# Mutating an antibody Fv against a GreA/GreB family elongation factor

The target was a GreA/GreB family elongation factor from Pseudomonadota.

Target sequence (residues named without a prefix): ASAVYFGAWFSVEDEDGSTHDYRIVGADETDAARGWISIDAPFARAALKRRVDDDFEVQTPQGLRRCVITRIEYSEPARAR

Starting Fv (heavy chain H: and light chain L:, each numbered sequentially): VH: DVQLQESGPGLVKPSQSLSLTCSVTGYSITQDYQWNWIRQFPGNKLEWMGYIRPSGKTKYNPSLKNRVSITRDTSKNQFFLKLNSVTAEDTARYYCTRIEMFSAYWGQGTLVTVSA VL: DIVMTQSQKFMSTSVGDRVSITCKASQNVNSYLAWYQQKPGQSPKLLIYSASNRHTGVPDRFTGSGSGTDFTLTINNMKSEDLADYFCQQSSKRPLTFGAGTKLELK

All structures and binding effects described here were computed rather than measured.

## H:Pro54 to Leu

The variant bearing H:Pro54 to Leu, in CDR-H2, was predicted to bind far more weakly than the starting design. Leucine still lay against target Asp53, as proline had, but neighbouring H:Arg53 lost its hydrogen bond to the Asp53 backbone. Proline's rigidity may have held the loop in shape for that bond.

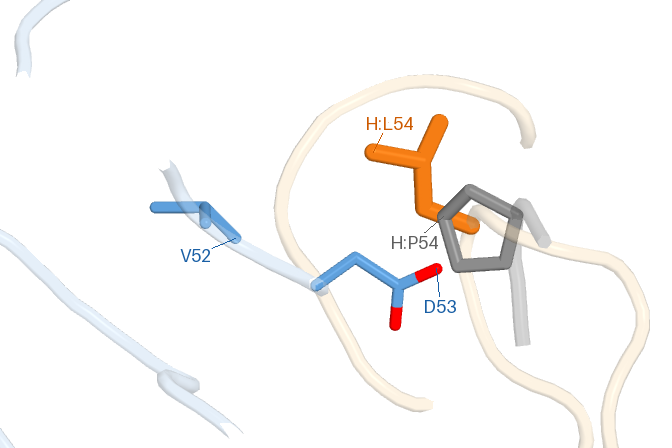
H:Pro54 to Leu beside Val52 and Asp53, with the old side chain gray, the new one orange and target residues blue. Here and below, any dashes link polar atoms that lie close in one sampled model; the description keeps to bonds found in a majority of the models.

## H:Pro54 to Ala and L:Ser31 to Thr

Pairing H:Pro54 to Ala with L:Ser31 to Thr brought a large predicted regression from the starting design. The proline had rested on Asp53, while the CDR-L1 serine only grazed Ala80. No reliable complex emerged, so loss of the proline was only a suspected cause.

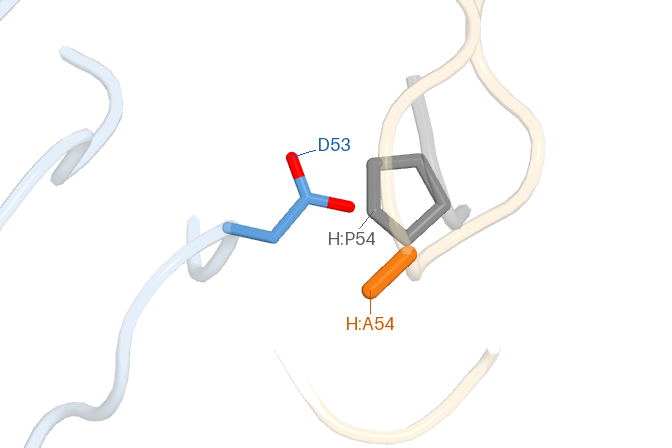
H:Pro54 to Ala, with Asp53.

## H:Arg53 to Leu

Predicted binding strength for H:Arg53 to Leu was lower than for the starting design. Arginine had formed salt bridges with Asp53 and Asp55, hydrogen-bonded to the Asp53 backbone and leaned on Val68. Leucine, being uncharged, simply packed against Asp53 and Thr70. The Fv shifted, reaching Ser2 and Glu73 but losing the hold of H:Lys59 on Glu13 and Glu15.

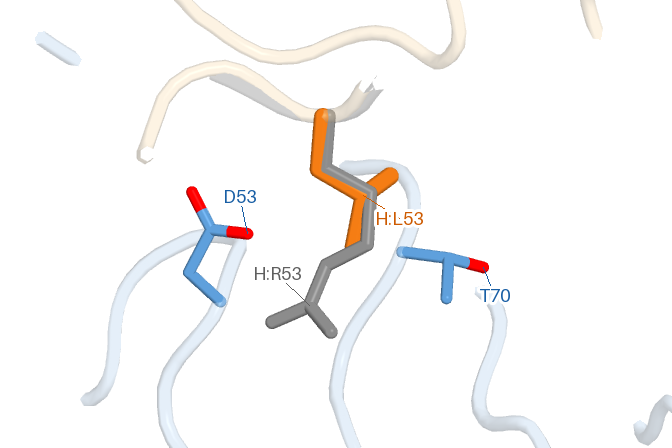
H:Arg53 to Leu near Asp53 and Thr70, with the old binder laid onto the new pose.

## H:Asp32 to Gln

Here H:Asp32 to Gln, in CDR-H1, kept predicted binding about steady. Glutamine settled against Val52, which aspartate had only brushed. That extra packing apparently added little, and the mutation was not kept.

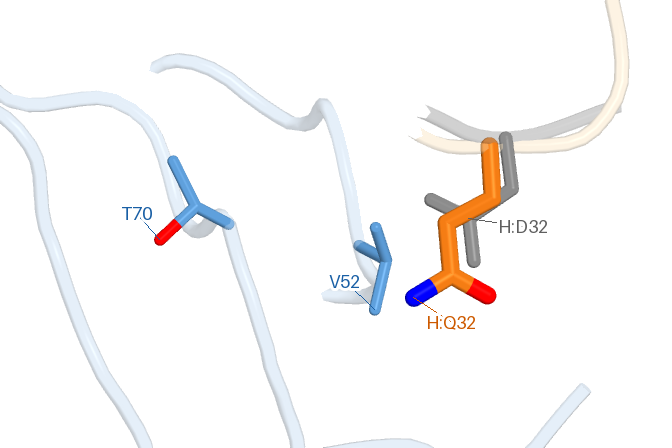
H:Asp32 to Gln, with Val52 and Thr70.

## H:Gln34 to Tyr and L:His55 to Tyr

H:Gln34 to Tyr and L:His55 to Tyr, applied together, yielded a much looser predicted binder. The heavy-chain tyrosine traded a hydrogen bond to Glu13 for packing on Thr70, and H:Phe102 came against Arg71. Neither residue at L:55, in CDR-L2, kept contact with the target. Bulk replacing a polar partner of Glu13 was a plausible cause, though the mutations were not separated.

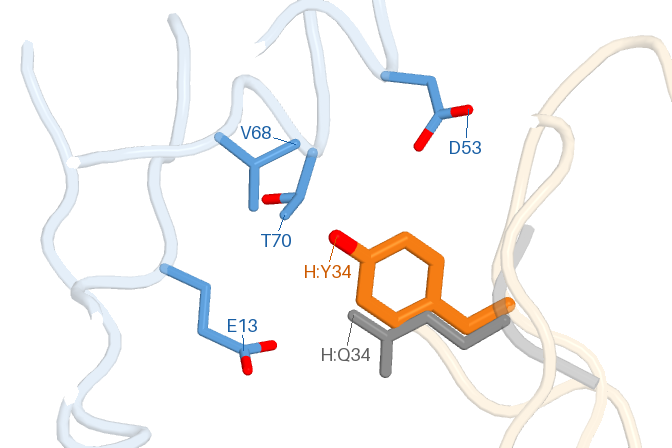
H:Gln34 to Tyr, with Glu13, Asp53, Val68 and Thr70.

## L:Tyr32 to Phe

The variant bearing L:Tyr32 to Phe, in CDR-L1, underperformed the starting design in the predictions. The ring still covered Thr19 and Asp21, and both it and L:Ser50 gained contact with Arg79. Removing the hydroxyl, however, cost a hydrogen bond to Asp21 that was probably worth more than the new packing.

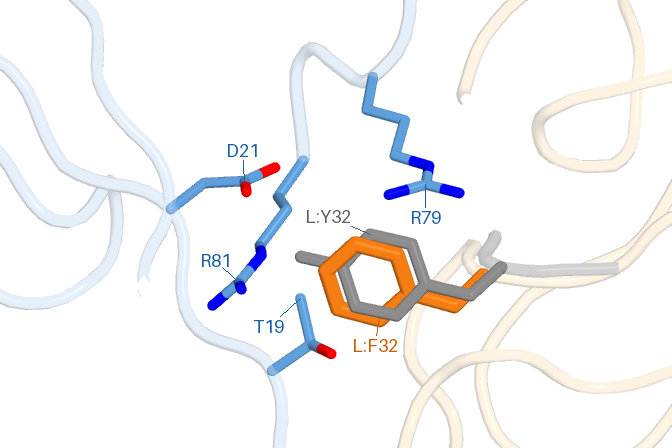
L:Tyr32 to Phe, with Thr19, Asp21, Arg79 and Arg81.

## H:Ser55 to Glu

H:Ser55 to Glu, in CDR-H2, marked a steep computed regression. Serine had hydrogen-bonded to Asp53 through both backbone and side chain. The variant could not be placed with confidence, but a longer, negative side chain would probably be repelled by Asp53 and Asp55.

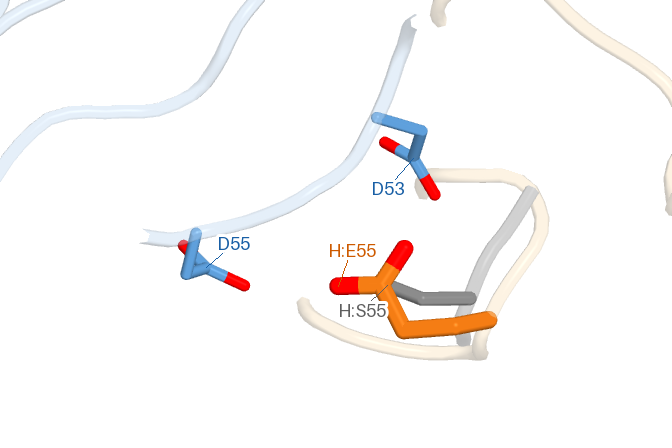
H:Ser55 to Glu laid onto the earlier pose, with Asp53 and Asp55.

## H:Arg53 to Asn and H:Lys59 to Arg

Modelled binding for H:Arg53 to Asn with H:Lys59 to Arg was weaker than for the starting design. Both positions lost their salt bridges, asparagine scarcely reaching Asp53 and the new arginine only skimming Glu13. The Fv moved, breaking the bridge from H:Lys57 to Asp55 and bringing H:Glu100 near the like-charged Glu73. Fresh packing on Trp9 and Glu73 evidently did not compensate.

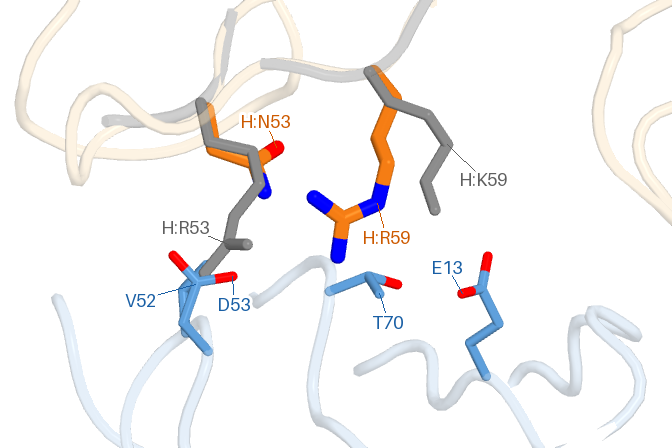
H:Arg53 to Asn and H:Lys59 to Arg near Glu13, Val52, Asp53 and Thr70, with the old binder laid onto the new pose.

## H:Pro54 to Tyr and L:Arg94 to Lys

Here H:Pro54 to Tyr with L:Arg94 to Lys sharply lowered predicted binding. Proline had touched Asp53, while the CDR-L3 arginine had paired with Glu13 and made a main-chain hydrogen bond to Gly17. Lysine preserved the charge, but without a trustworthy structure the contacts could not explain the loss.

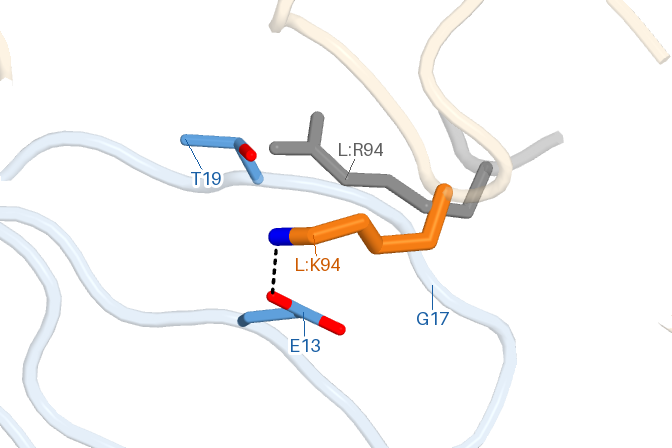
L:Arg94 to Lys, with Glu13, Gly17 and Thr19.

## H:Phe102 to Asp

H:Phe102 to Asp, in CDR-H3, yielded a tighter predicted binder. Phenylalanine had made only glancing contact with Glu73 and Ala78. Aspartate formed a salt bridge with Arg71, and H:Glu100 gained one too, suggesting that this basic patch rewarded negative charge. The variant became the best design so far, and the mutation was carried forward.

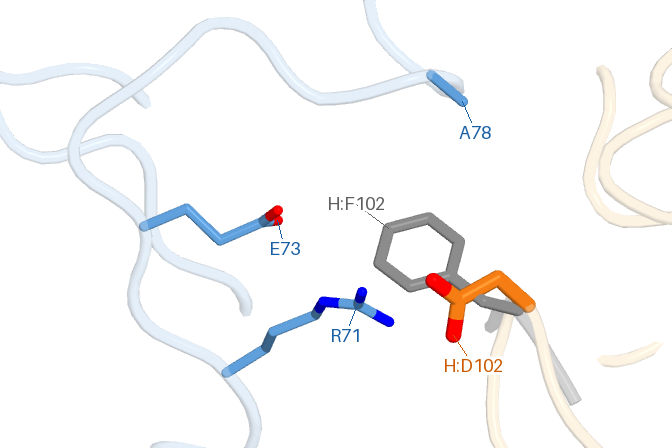
H:Phe102 to Asp, with Arg71, Glu73 and Ala78.

## H:Arg53 to Lys

The variant bearing H:Arg53 to Lys was predicted to fall far short of the best design so far, and it found no convincing binding mode. Positive charge alone seemed insufficient. Arginine's broad guanidinium group can donate several hydrogen bonds, which probably helped it engage Asp53 and Asp55 together.

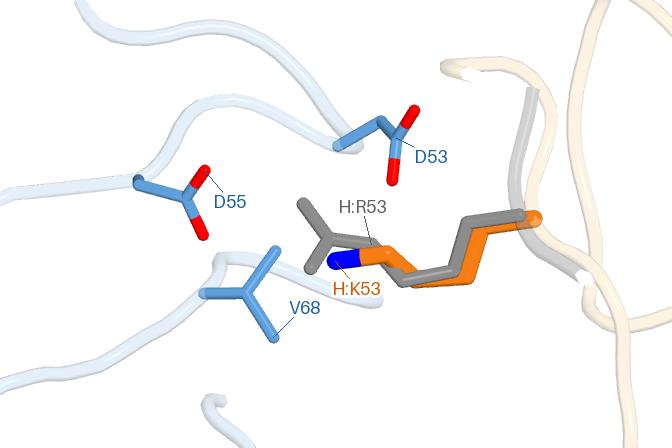
H:Arg53 to Lys, with Asp53, Asp55 and Val68.

## H:Met101 to Arg and L:Lys93 to Arg

Combining H:Met101 to Arg with L:Lys93 to Arg made essentially no change to predicted binding. The CDR-H3 methionine had by now come to rest on Arg79. Its replacement bridged to Asp21 but sat near the positive charge of Arg79. L:Arg93 gained a salt bridge to Asp16 and kept its packing only on Ser18. Gains and costs may have cancelled, and neither mutation was retained.

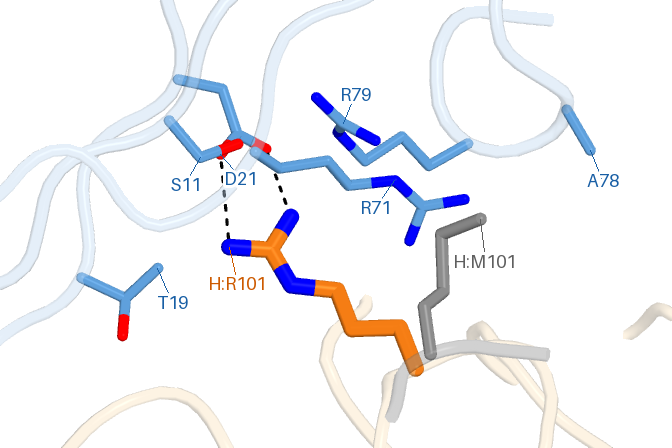
H:Met101 to Arg, with target residues including Asp21, Arg71 and Arg79.

## H:Gln34 to Lys

Computed binding strength for H:Gln34 to Lys was about level with the best design so far. The hydrogen bond to Glu13 became a salt bridge, but H:Lys59 let go of Glu13 and Glu15, and H:Glu100 of Arg71. With L:Arg94 picking up the Glu15 backbone, this looked mostly like an exchange of partners. Glutamine stayed.

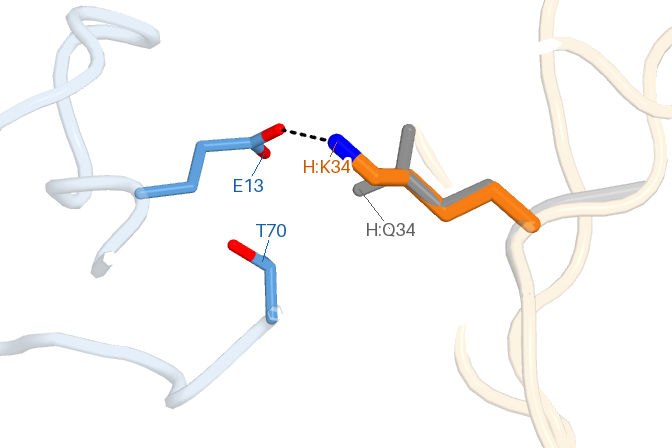
H:Gln34 to Lys, with Glu13 and Thr70.

## H:Arg53 to Glu and H:Met101 to Ala

Here H:Arg53 to Glu with H:Met101 to Ala greatly lowered expected binding, leaving no dependable model of the complex. Reversing the charge facing Asp53 and Asp55 was the likelier cause, although trimming the side chain that had touched Arg79 may have contributed.

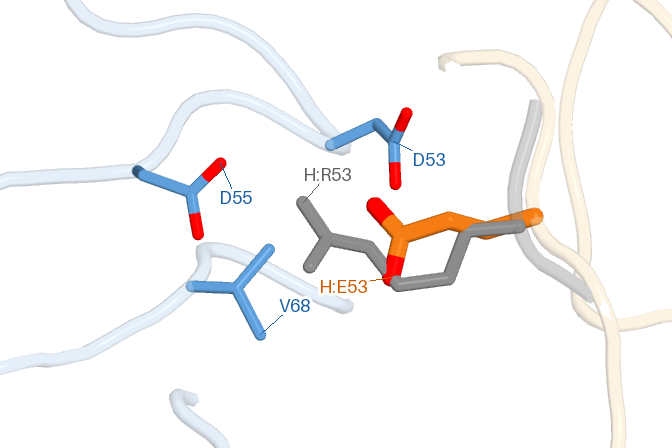
H:Arg53 to Glu laid onto the earlier pose, with Asp53, Asp55 and Val68.

## H:Pro54 to Gln and H:Glu100 to Thr

H:Pro54 to Gln and H:Glu100 to Thr, applied to the best design so far, yielded a far looser predicted binder. Glutamine stayed against Asp53, yet H:Arg53 lost its bond to that residue's backbone, just as with H:Leu54. Threonine also gave up the salt bridge to Arg71, so either mutation could have mattered.

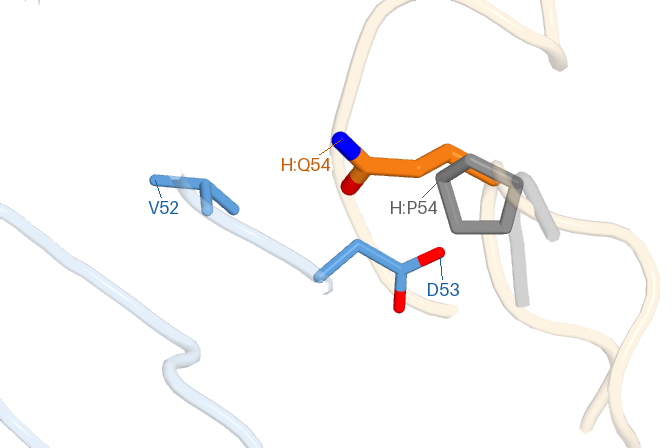
H:Pro54 to Gln, with Val52 and Asp53.

## H:Arg53 to Met

The variant bearing H:Arg53 to Met heavily underperformed the best design so far in the predictions. Methionine kept only the packing against Asp53, and H:Pro54 lost its contact there. H:Lys57 took up a hydrogen bond to the Asp53 backbone, apparently too little to replace two salt bridges.

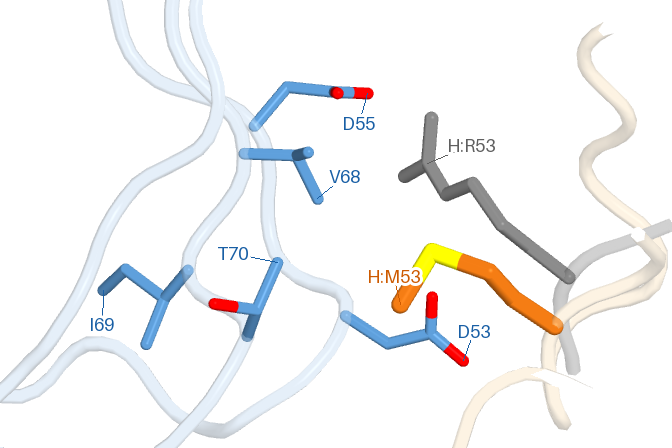
H:Arg53 to Met, with Asp53, Asp55, Val68, Ile69 and Thr70.

## H:Asp32 to Ile and H:Met101 to Asp

Pairing H:Asp32 to Ile with H:Met101 to Asp gave a predicted improvement on the best design so far. Isoleucine made hydrophobic contact with Val52, which aspartate had hardly reached. Where methionine had merely leaned on Arg79, H:Asp101 formed salt bridges with both Arg71 and Arg79. L:Ser50 also met Arg79, while H:Glu100 lost its bridge to Arg71. Both mutations were kept, though their separate contributions remained unknown.

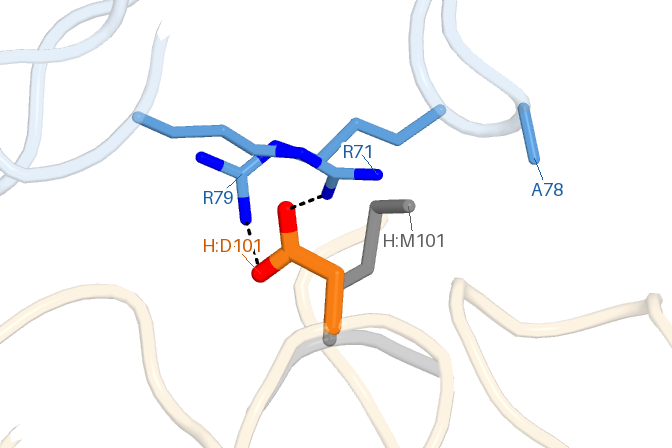
H:Met101 to Asp, with Arg71, Ala78 and Arg79.

## H:Arg53 to Asn

Predicted binding strength for H:Arg53 to Asn was far lower than for the best design so far. No credible placement was found, but a short, neutral amide presumably could not reproduce arginine's salt bridges to Asp53 and Asp55 or its reach to Val68.

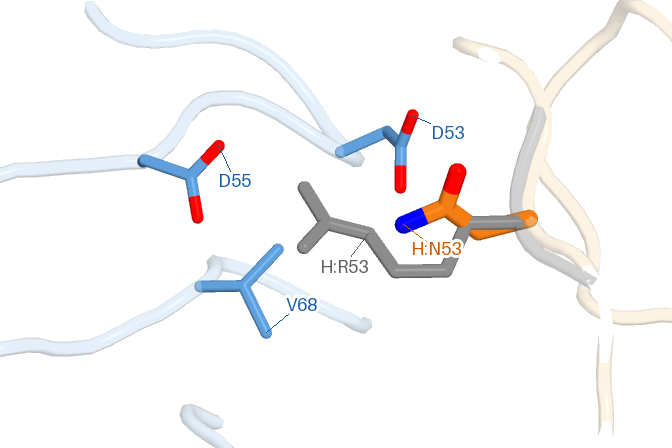
H:Arg53 to Asn laid onto the earlier pose, with Asp53, Asp55 and Val68.

## The final design and what the target wants

The best design overall carried H:Asp32 to Ile, H:Met101 to Asp and H:Phe102 to Asp. It was predicted to bind far better than the starting Fv, with a confidently modelled interface.

Final sequence: VH: DVQLQESGPGLVKPSQSLSLTCSVTGYSITQIYQWNWIRQFPGNKLEWMGYIRPSGKTKYNPSLKNRVSITRDTSKNQFFLKLNSVTAEDTARYYCTRIEDDSAYWGQGTLVTVSA VL: DIVMTQSQKFMSTSVGDRVSITCKASQNVNSYLAWYQQKPGQSPKLLIYSASNRHTGVPDRFTGSGSGTDFTLTINNMKSEDLADYFCQQSSKRPLTFGAGTKLELK

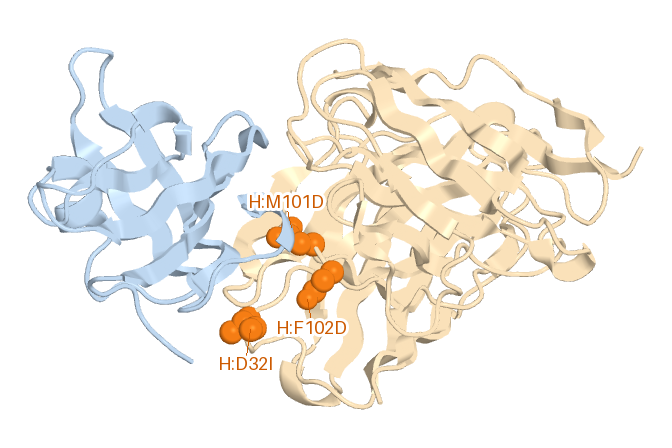
The whole final complex, with the target pale blue, the binder pale orange and the mutated side chains as orange spheres.

The predictions favored positive charge opposite Glu13, Asp53 and Asp55, and negative charge opposite Arg71 and Arg79. CDR-H2 carried much of the interface, with arginine specifically at H:53, proline at H:54 and a small hydrogen-bonding serine at H:55. H:Lys57 paired with Asp55, while H:Tyr51, H:Lys59 and L:Arg94 surrounded Glu13. The light chain also supplied the L:Tyr32 hydroxyl for Asp21, and backbone hydrogen bonds from L:Ser92 and L:Arg94 to the strand bearing Thr19 and Gly17.

Both predicted gains included an aspartate in CDR-H3. Only H:Asp102 was tested alone, although in the final model it was H:Asp101 that bridged the two arginines, with hydrophobic H:Ile32 against Val52.

The predictions argued against replacing H:Arg53, even with lysine, disturbing H:Pro54, putting an acid at H:55, removing the L:Tyr32 hydroxyl and, less certainly, placing an aromatic ring at H:34. They favored pairing the target's arginines with acidic side chains while leaving the CDR-H2 network intact.